# Replacements in an antibody Fv modelled against an ArsR-type helix-turn-helix protein

The starting design was an antibody Fv with no reliably predicted position on its target, an HTH arsR-type domain-containing protein from the TACK group. None of these binders was made or assayed: all structures and effects on binding are predictions.

Target sequence: MIEQINQIIKSLRECDRKIISFIYANGGQVYEKDIRNQLDEPRTTVWRTIKRLEEKGIITVRKEGNQNVIVLIVNHND

Starting Fv: VH: QVQLVQSGAEVKKPGASVKVSCRASGYIFTGVTDSWVRQAPGQGLEWMGWIGPEDGKTDYSQKLQGRVTMTTDTSTNTVYMELRTLQSDDTAVYYCARGFHYEDQGYLPNQLGVWGQGTTVTVSS VL: DVVMTQSPLSLPVTLGQPASISCRSSQSLLRSNGKNYLNWFQQGPGQSPRRLIYKGSYRFSGVPDRFSGSGSGTDFTLKISRVEAEDVGVYYCMQSSKSRVTFGGGTKVEIK

Predicted complex (target, then binder):
């Protein structure tokens, strides 16, 4: 389980891994704005990465008011 | 939800060693660092060092260099901190904390966003 | 190593009133990306520390907006606009501009 997740993560682009690691280090969810502000990445890069990760089932996006909350999906997380 | 669960309390005599474990749940190794921070009774937080759990790279506080070793077991998603040659002033609560390291310069153990529950180590004769 | 100095050491406050905590570093925490690598934590009685502010002024998710960070370079401030009972505890600044992290000495906030 952990090894399978790590292998999937290692096959991703470096920008993908960077954003996943940021979300994970922040407890598994962050506002999208925090990704942009802390990782110093262009808005379009962040948006494309979020869409790619969502398509791969690694994250979900939840609306809270006018903000997107990016949530890391972790199988067997209890 | 990411949790860090630490091993139980320890009582040691001066001169002994202690090894504290920290196991992460729902863990992704890439791009994180694990720091160890201790707090003596009534005192502030003292950073001890960090380890990159995937590659095993470390940096230690200058004060503790030579007495501390941090290691990882990636198969169990566990990080260890061993402190040798214990003295009475090593009595403290020892925390593991997880940070992010993909910044401008690689390993910067930022943010410490997830903390373990703490492990009390008492050193007394 | 970078020395972090907090003041005051103890800060008794009245509920509903503002509070302000100072943190100064022996070296600039501003990096070439224009961001200050200064974090703030709160530790309630008997609890593990929890993060409040990163990069000088950014609140983590779930941190109430009554907390704000300001400052740049070597001089930083944490403000609580209206102190609530749950805000008691010890507040720490922490620099992460270097591989070797350092904490400030702490500021104990308690209700009068």

Heavy- and light-chain residues carry the prefixes H: and L: and are numbered sequentially along each chain; target residues have no prefix. Each mutant was built on the running best and compared with it.

## H:Y27E + H:I28V + L:Y58L

H:Y27 and H:I28 in CDR-H1 and L:Y58 in CDR-L2 had no assignable contacts. Replacing them with an acid and two smaller aliphatic residues was expected neither to help nor to hurt. The Fv still lacked a dependable placement, and the starting design was kept.

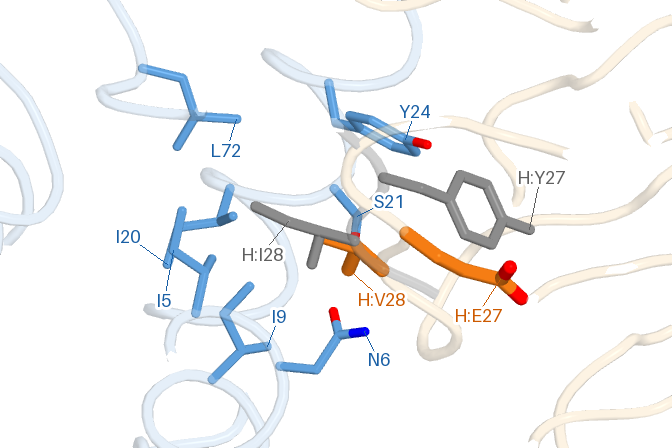
H:Y27E and H:I28V are shown with target I9, S21 and Y24, with old side chains in gray, new ones in orange and target residues in blue. Dashes in these pictures mark polar contacts in a single prediction; the text goes by what most predictions agree on, which may be fewer bonds.

## H:Y102H + L:N33H

Histidines replaced H:Y102 in CDR-H3 and L:N33 in CDR-L1, neither of which had a defined partner. In silico, the mutant was level with the starting design. Its position remained uncertain, and it was set aside.

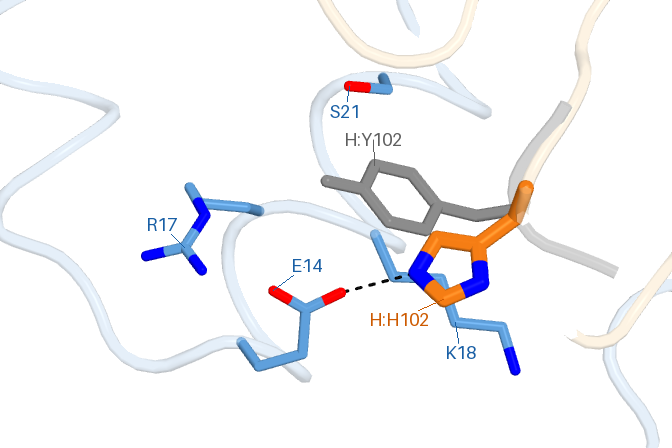
H:Y102H is shown with target E14, R17, K18 and S21.

## H:G31S + H:Y102K + L:Y58P

This mutant altered CDR-H1, CDR-H3 and CDR-L2 at positions without established contacts. Predicted performance was unchanged, and the starting design stayed.

H:K102 formed a salt bridge with D40, lay against L39 and hydrogen-bonded to its backbone. H:S31 grazed K18 and S21, while L:P58 found no lasting partner. A plausible charge pair thus appeared without any overall gain.

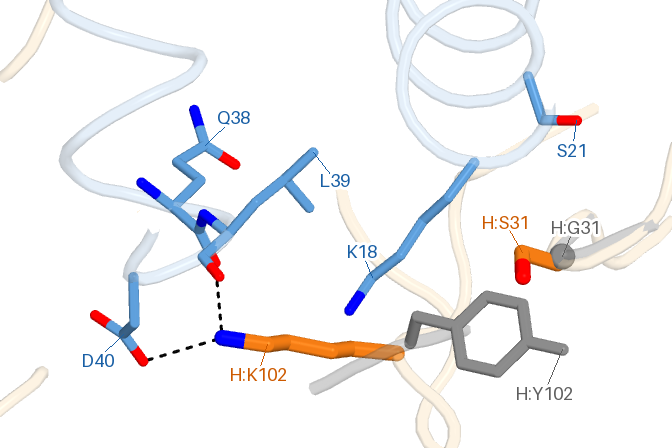
H:Y102K and H:G31S are shown with target K18, S21, L39 and D40, with the old binder superposed on the new pose.

## H:G31D + H:E54S

An acid was added at H:G31 and another removed at H:E54 in CDR-H2, both previously without defined contacts. The pair made no appreciable difference in silico. No trustworthy pose emerged, and neither replacement was retained.

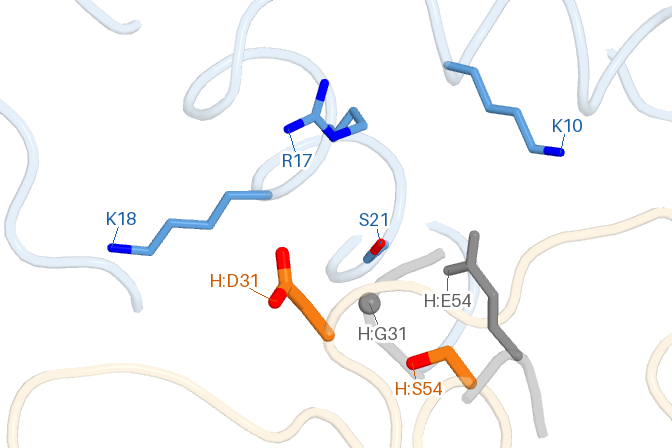
H:G31D and H:E54S are shown with target K10, R17, K18 and S21.

## H:G26R + H:E54R

Arginines took the places of H:G26 in CDR-H1 and H:E54, again with no known contacts to lose. The mutant neither outperformed nor underperformed the starting design in silico and was dropped.

H:R26 rested on V74 and hydrogen-bonded to Y24 through its own backbone. H:R54 came close to K10, where repulsion between positive charges may have offset any benefit.

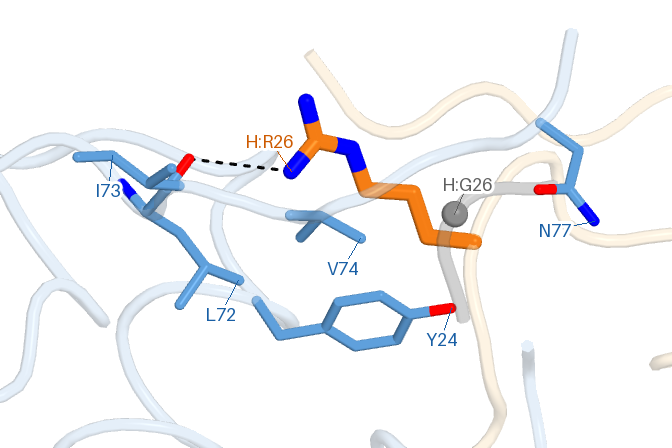
H:G26R is shown with target Y24, L72 and V74.

## H:G31Y + H:G113A + L:S61G

H:G31, H:G113 in CDR-H3 and L:S61 in CDR-L2 had no settled partners. The first two gained side chains, and the third lost its own. This combination outperformed the starting design in silico by a wide margin and became the running best.

H:Y31 lay against R17, K18 and S21 and hydrogen-bonded to E14. Tyrosine suits such a helical face, since its ring can cover the aliphatic stems of basic residues while its hydroxyl reaches an acid. H:A113 packed against N26, and the backbone of L:G61 hydrogen-bonded to D34. These separate footholds probably helped fix the orientation, although their individual shares were unresolved.

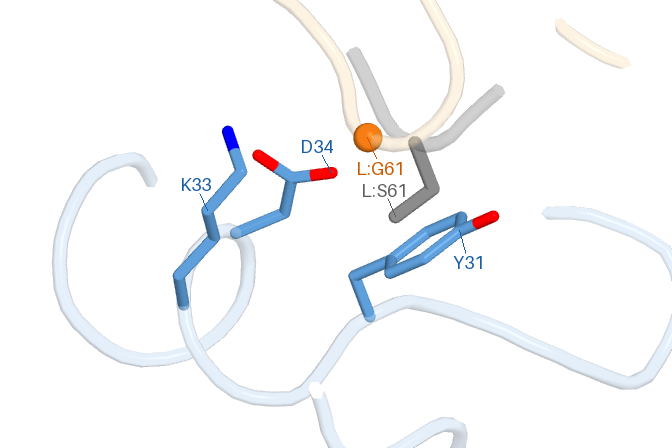
L:S61G is shown with target Y31, K33 and D34, with the old binder superposed on the new pose.

## H:Y102H + L:G61F

H:Y102 had hydrogen-bonded to E14 and leaned on K18, while L:G61 had made its backbone bond to D34. Substituting histidine and phenylalanine was expected to hurt, and the running best stood.

H:H102 only brushed K18. L:F61 reached Q29, Y31 and V69 but lost the D34 bond. L:K35 gained a bond to the N37 backbone, yet the L:R51–N26 hydrogen bond, L:Y54–N37 packing and L:K55–D40 salt bridge disappeared. The bulky ring may have displaced the light chain, though the shorter reach of histidine could also have contributed.

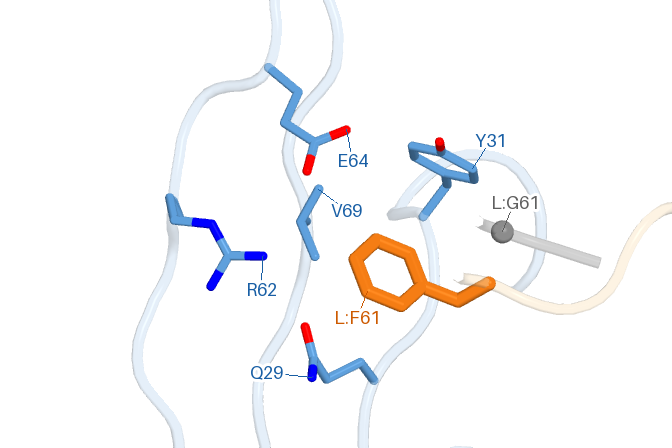
L:G61F is shown with target Q29, Y31 and V69, with the old binder superposed on the new pose.

## L:K35N + L:Y58N + L:G61S

L:K35 in CDR-L1 had lightly touched D40, L:Y58 had packed against N37, and L:G61 had bonded to D34. With small polar residues at all three sites, the mutant underperformed severely in silico and was discarded.

L:N35 and L:N58 only skimmed D40 and N37, respectively, and L:S61 met Y31 instead of D34. Also lost were H:R98 packing against Y24, L:K55 packing against Q38 and the bond from the L:R59 backbone to K33. Removing a positive charge near D40, a ring and glycine's flexibility together probably loosened the fit.

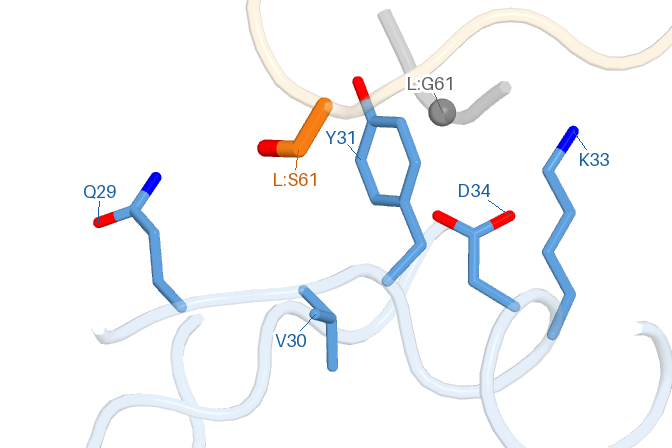
L:G61S is shown with target Y31, K33 and D34.

## H:T33S + H:P53L

Neither H:T33 in CDR-H1 nor H:P53 in CDR-H2 had touched the target consistently. Changing them to serine and leucine was expected to help, and both were carried forward.

The new residues also made no steady contact, and H:R98 lost its packing against Y24. The contacts did not explain the gain; an indirect effect on loop shape was possible.

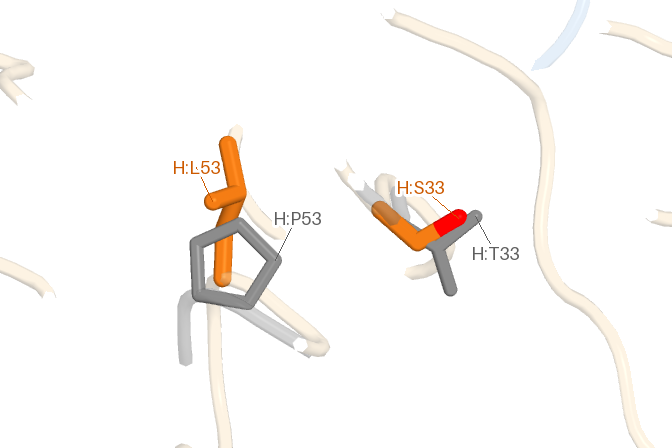
H:T33S and H:P53L are shown, with no target residue near enough to be drawn.

## H:Y31G + L:G61S

These replacements restored two starting residues. H:Y31 had covered E14, R17, K18 and S21 and hydrogen-bonded to E14, while L:G61 had bonded to D34. The double reversion was expected to hurt greatly and was not kept.

H:G31 retained only a slight touch on S21. L:S61 packed against Y31 and still bonded to D34, and H:D104 gained a salt bridge with K18, but the H:I28–S21 and L:R59–K33 contacts vanished. Either the tyrosine, the glycine or both evidently mattered, since retaining H:A113 was insufficient.

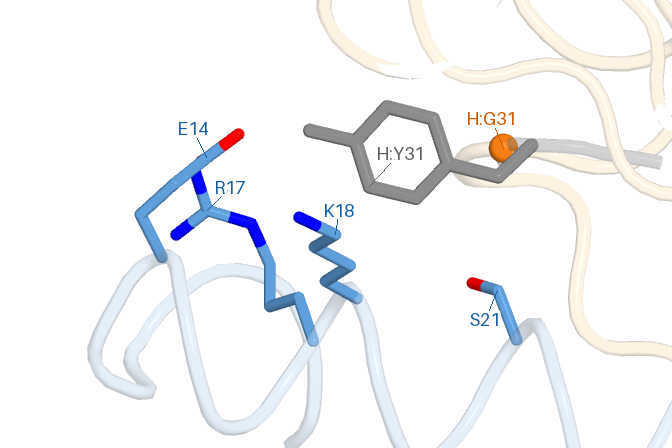
H:Y31G is shown with target E14, R17, K18 and S21.

## H:I28V + H:T30E

In CDR-H1, H:I28 had nestled against I9, S21 and Y24, and the H:T30 backbone had hydrogen-bonded to S21. The mutant matched the running best in silico and did not replace it.

H:E30 kept the backbone bond and added packing and a salt bridge with R17, whereas the shorter H:V28 lost steady contact. H:Y27 picked up N6 and H:F29 picked up I9, but H:S25 lost its backbone bond to Y24. Gains and losses may have cancelled.

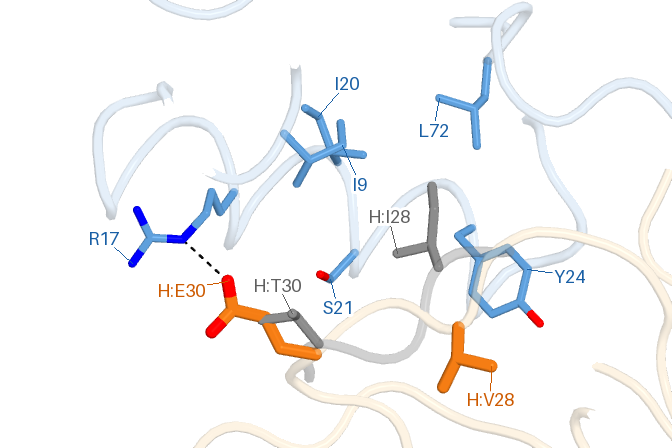
H:I28V and H:T30E are shown with target I9, R17, S21 and Y24.

## H:V32I + H:Q111D + L:Y58N

H:V32 in CDR-H1 had rested on Y24, H:Q111 in CDR-H3 had packed and hydrogen-bonded with Q38, and L:Y58 had lain against N37. The triple mutant underperformed in silico, so the running best was retained.

H:I32 spread across S21, Y24 and A25, while H:D111 only grazed F22, N26 and Q38. L:N58 again scarcely reached N37. Weaker packing there or crowding at H:32 could have been responsible, but no replacement was isolated.

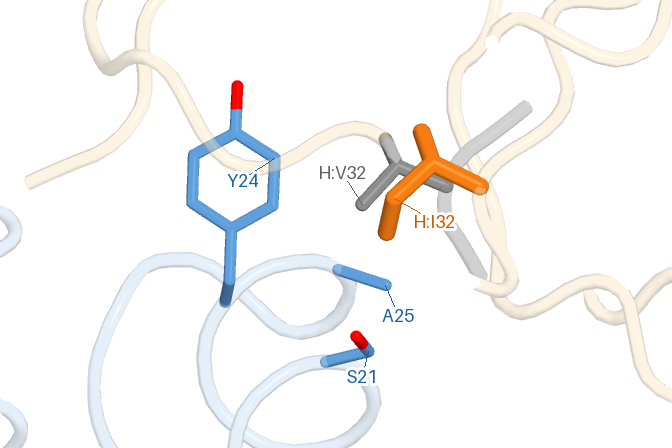
H:V32I is shown with target S21, Y24 and A25.

## H:V32F + H:G99I + H:Q111S

H:V32 had contacted Y24, H:G99 in CDR-H3 had just reached A25, and H:Q111 had bonded to Q38. Enlarging the first two and shortening the third was expected to hurt substantially, and the mutant was rejected.

The Fv no longer had a reliable pose. Two large side chains probably could not fit where the loops approached Y24 and A25, although the change at H:111 may have added to the loss.

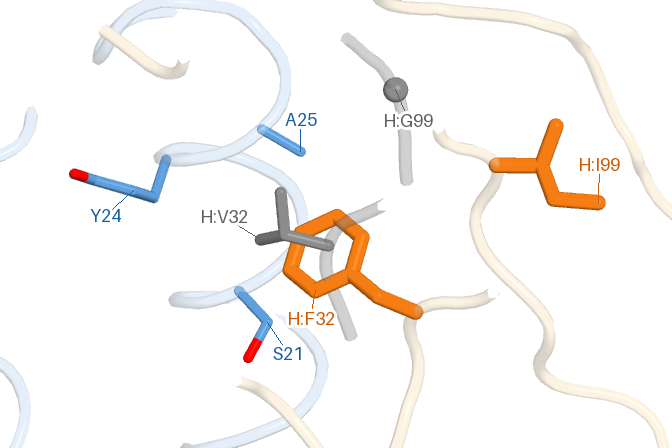
H:V32F and H:G99I are shown with target S21, Y24 and A25.

## L:Y58L + L:G61W

Leucine replaced L:Y58, which had packed against N37, and tryptophan replaced L:G61, which had bonded to D34. In silico the pair underperformed, leaving the running best in place.

L:L58 preserved the N37 packing. L:W61 lay against Q29 and Y31, but the D34 bond was lost, along with the L:K55–Q38 and L:R59–K33 contacts. As with phenylalanine, a ring here seemed to gain surface at the expense of the close approach of CDR-L2.

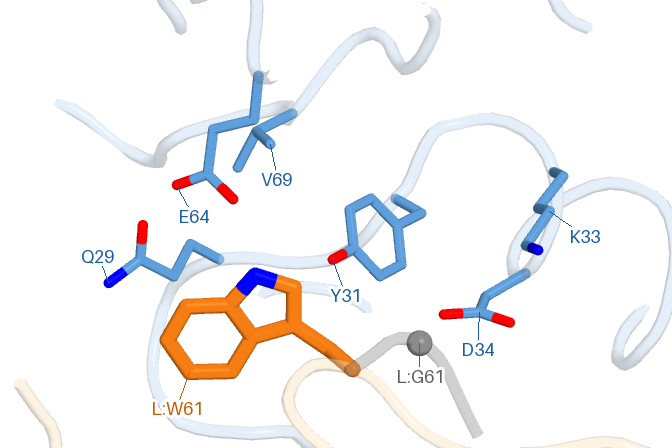
L:G61W is shown with target Q29, Y31, K33 and D34.

## H:T30E + H:L108I + H:Q111D

H:T30 had bonded to S21 through its backbone. In CDR-H3, H:L108 had brushed Q38 and L39, and H:Q111 had packed and bonded with Q38. This mutant outperformed the running best in silico and succeeded it.

H:E30 kept the S21 bond and formed a salt bridge with R17. H:I108 had no persistent contact, and H:D111 only skimmed N26 and Q38, so the Q38 hydrogen bond appeared dispensable. The salt bridge was a plausible source of the gain, perhaps masked earlier by H:I28V, but H:T30E was never tried alone.

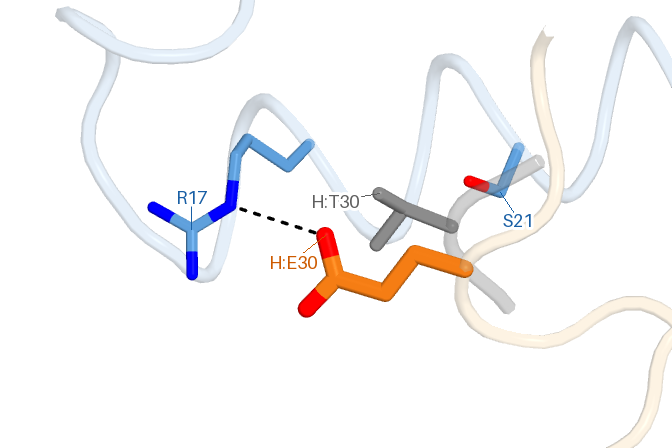
H:T30E is shown with target R17 and S21.

## H:G26Y + H:G99A

H:G26 and H:G99 had made only glancing contact with Y24 and A25, respectively. Giving them side chains was expected to have little net effect, and neither replacement was adopted.

H:Y26 packed against I2, Y24, L72 and V74 and made a backbone bond to Y24, while H:A99 still only grazed A25. H:E30 and H:R98 gained packing against R17 and Y24. However, H:S25 lost its Y24 bond and L:K55 lost Q38 packing and its D40 salt bridge, possibly offsetting the added hydrophobic surface.

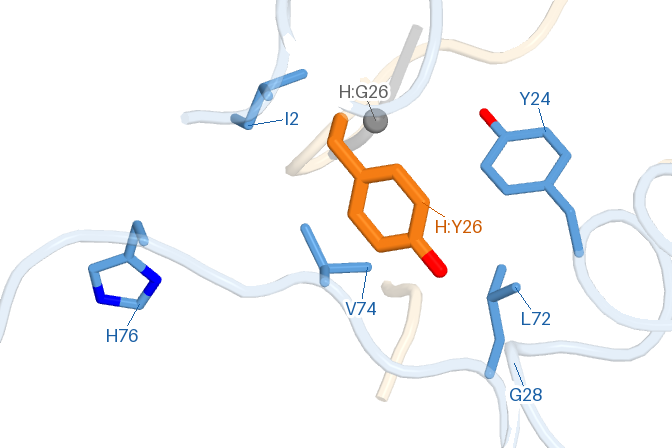
H:G26Y is shown with target I2, Y24, L72 and V74.

## The final design and the target's preferences

The best design overall carried H:T30E + H:G31Y + H:T33S + H:P53L + H:L108I + H:Q111D + H:G113A + L:S61G. It far outperformed the starting design in silico, with a confidently predicted interface.

Final Fv: VH: QVQLVQSGAEVKKPGASVKVSCRASGYIFEYVSDSWVRQAPGQGLEWMGWIGLEDGKTDYSQKLQGRVTMTTDTSTNTVYMELRTLQSDDTAVYYCARGFHYEDQGYIPNDLAVWGQGTTVTVSS VL: DVVMTQSPLSLPVTLGQPASISCRSSQSLLRSNGKNYLNWFQQGPGQSPRRLIYKGSYRFGGVPDRFSGSGSGTDFTLKISRVEAEDVGVYYCMQSSKSRVTFGGGTKVEIK

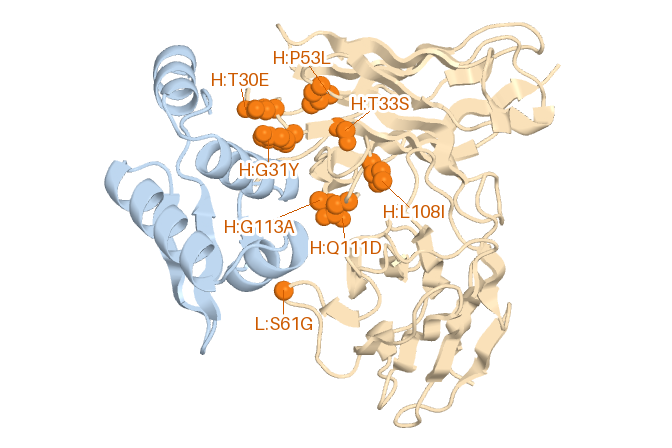
The whole final complex is shown with the target in pale blue, the binder in pale orange and side chains that differ from the start as orange spheres.

Along the target helix from E14 to N26, the predictions favored broad packing supported by complementary polar groups. This came from tyrosine at H:31 near E14 and K18, glutamate at H:30 opposite R17, and aromatics at H:100 (against K18, S21, F22 and L39) and H:102 (against K18). Modest aliphatic side chains completed the surface: H:I28, H:V32 and framework H:V2 around Y24, and H:A113 and H:V114 against N26. H:R98 and L:R51 added hydrogen bonds to Y24 and N26.

From K33 to D40, the favored arrangement placed tyrosines at L:54 and L:58 against N37, lysines at L:35 and L:55 opposite D40, and the backbones of L:R59 and L:G61 beside K33 and D34.

Although replacements were always tested in combination, the predictions argued against replacing glycine at L:61, stripping the ring from H:31, putting asparagine at L:58, or placing bulky residues at H:32 and H:99 together. They favored keeping both chains seated over adding local contacts that disturbed the rest of the interface.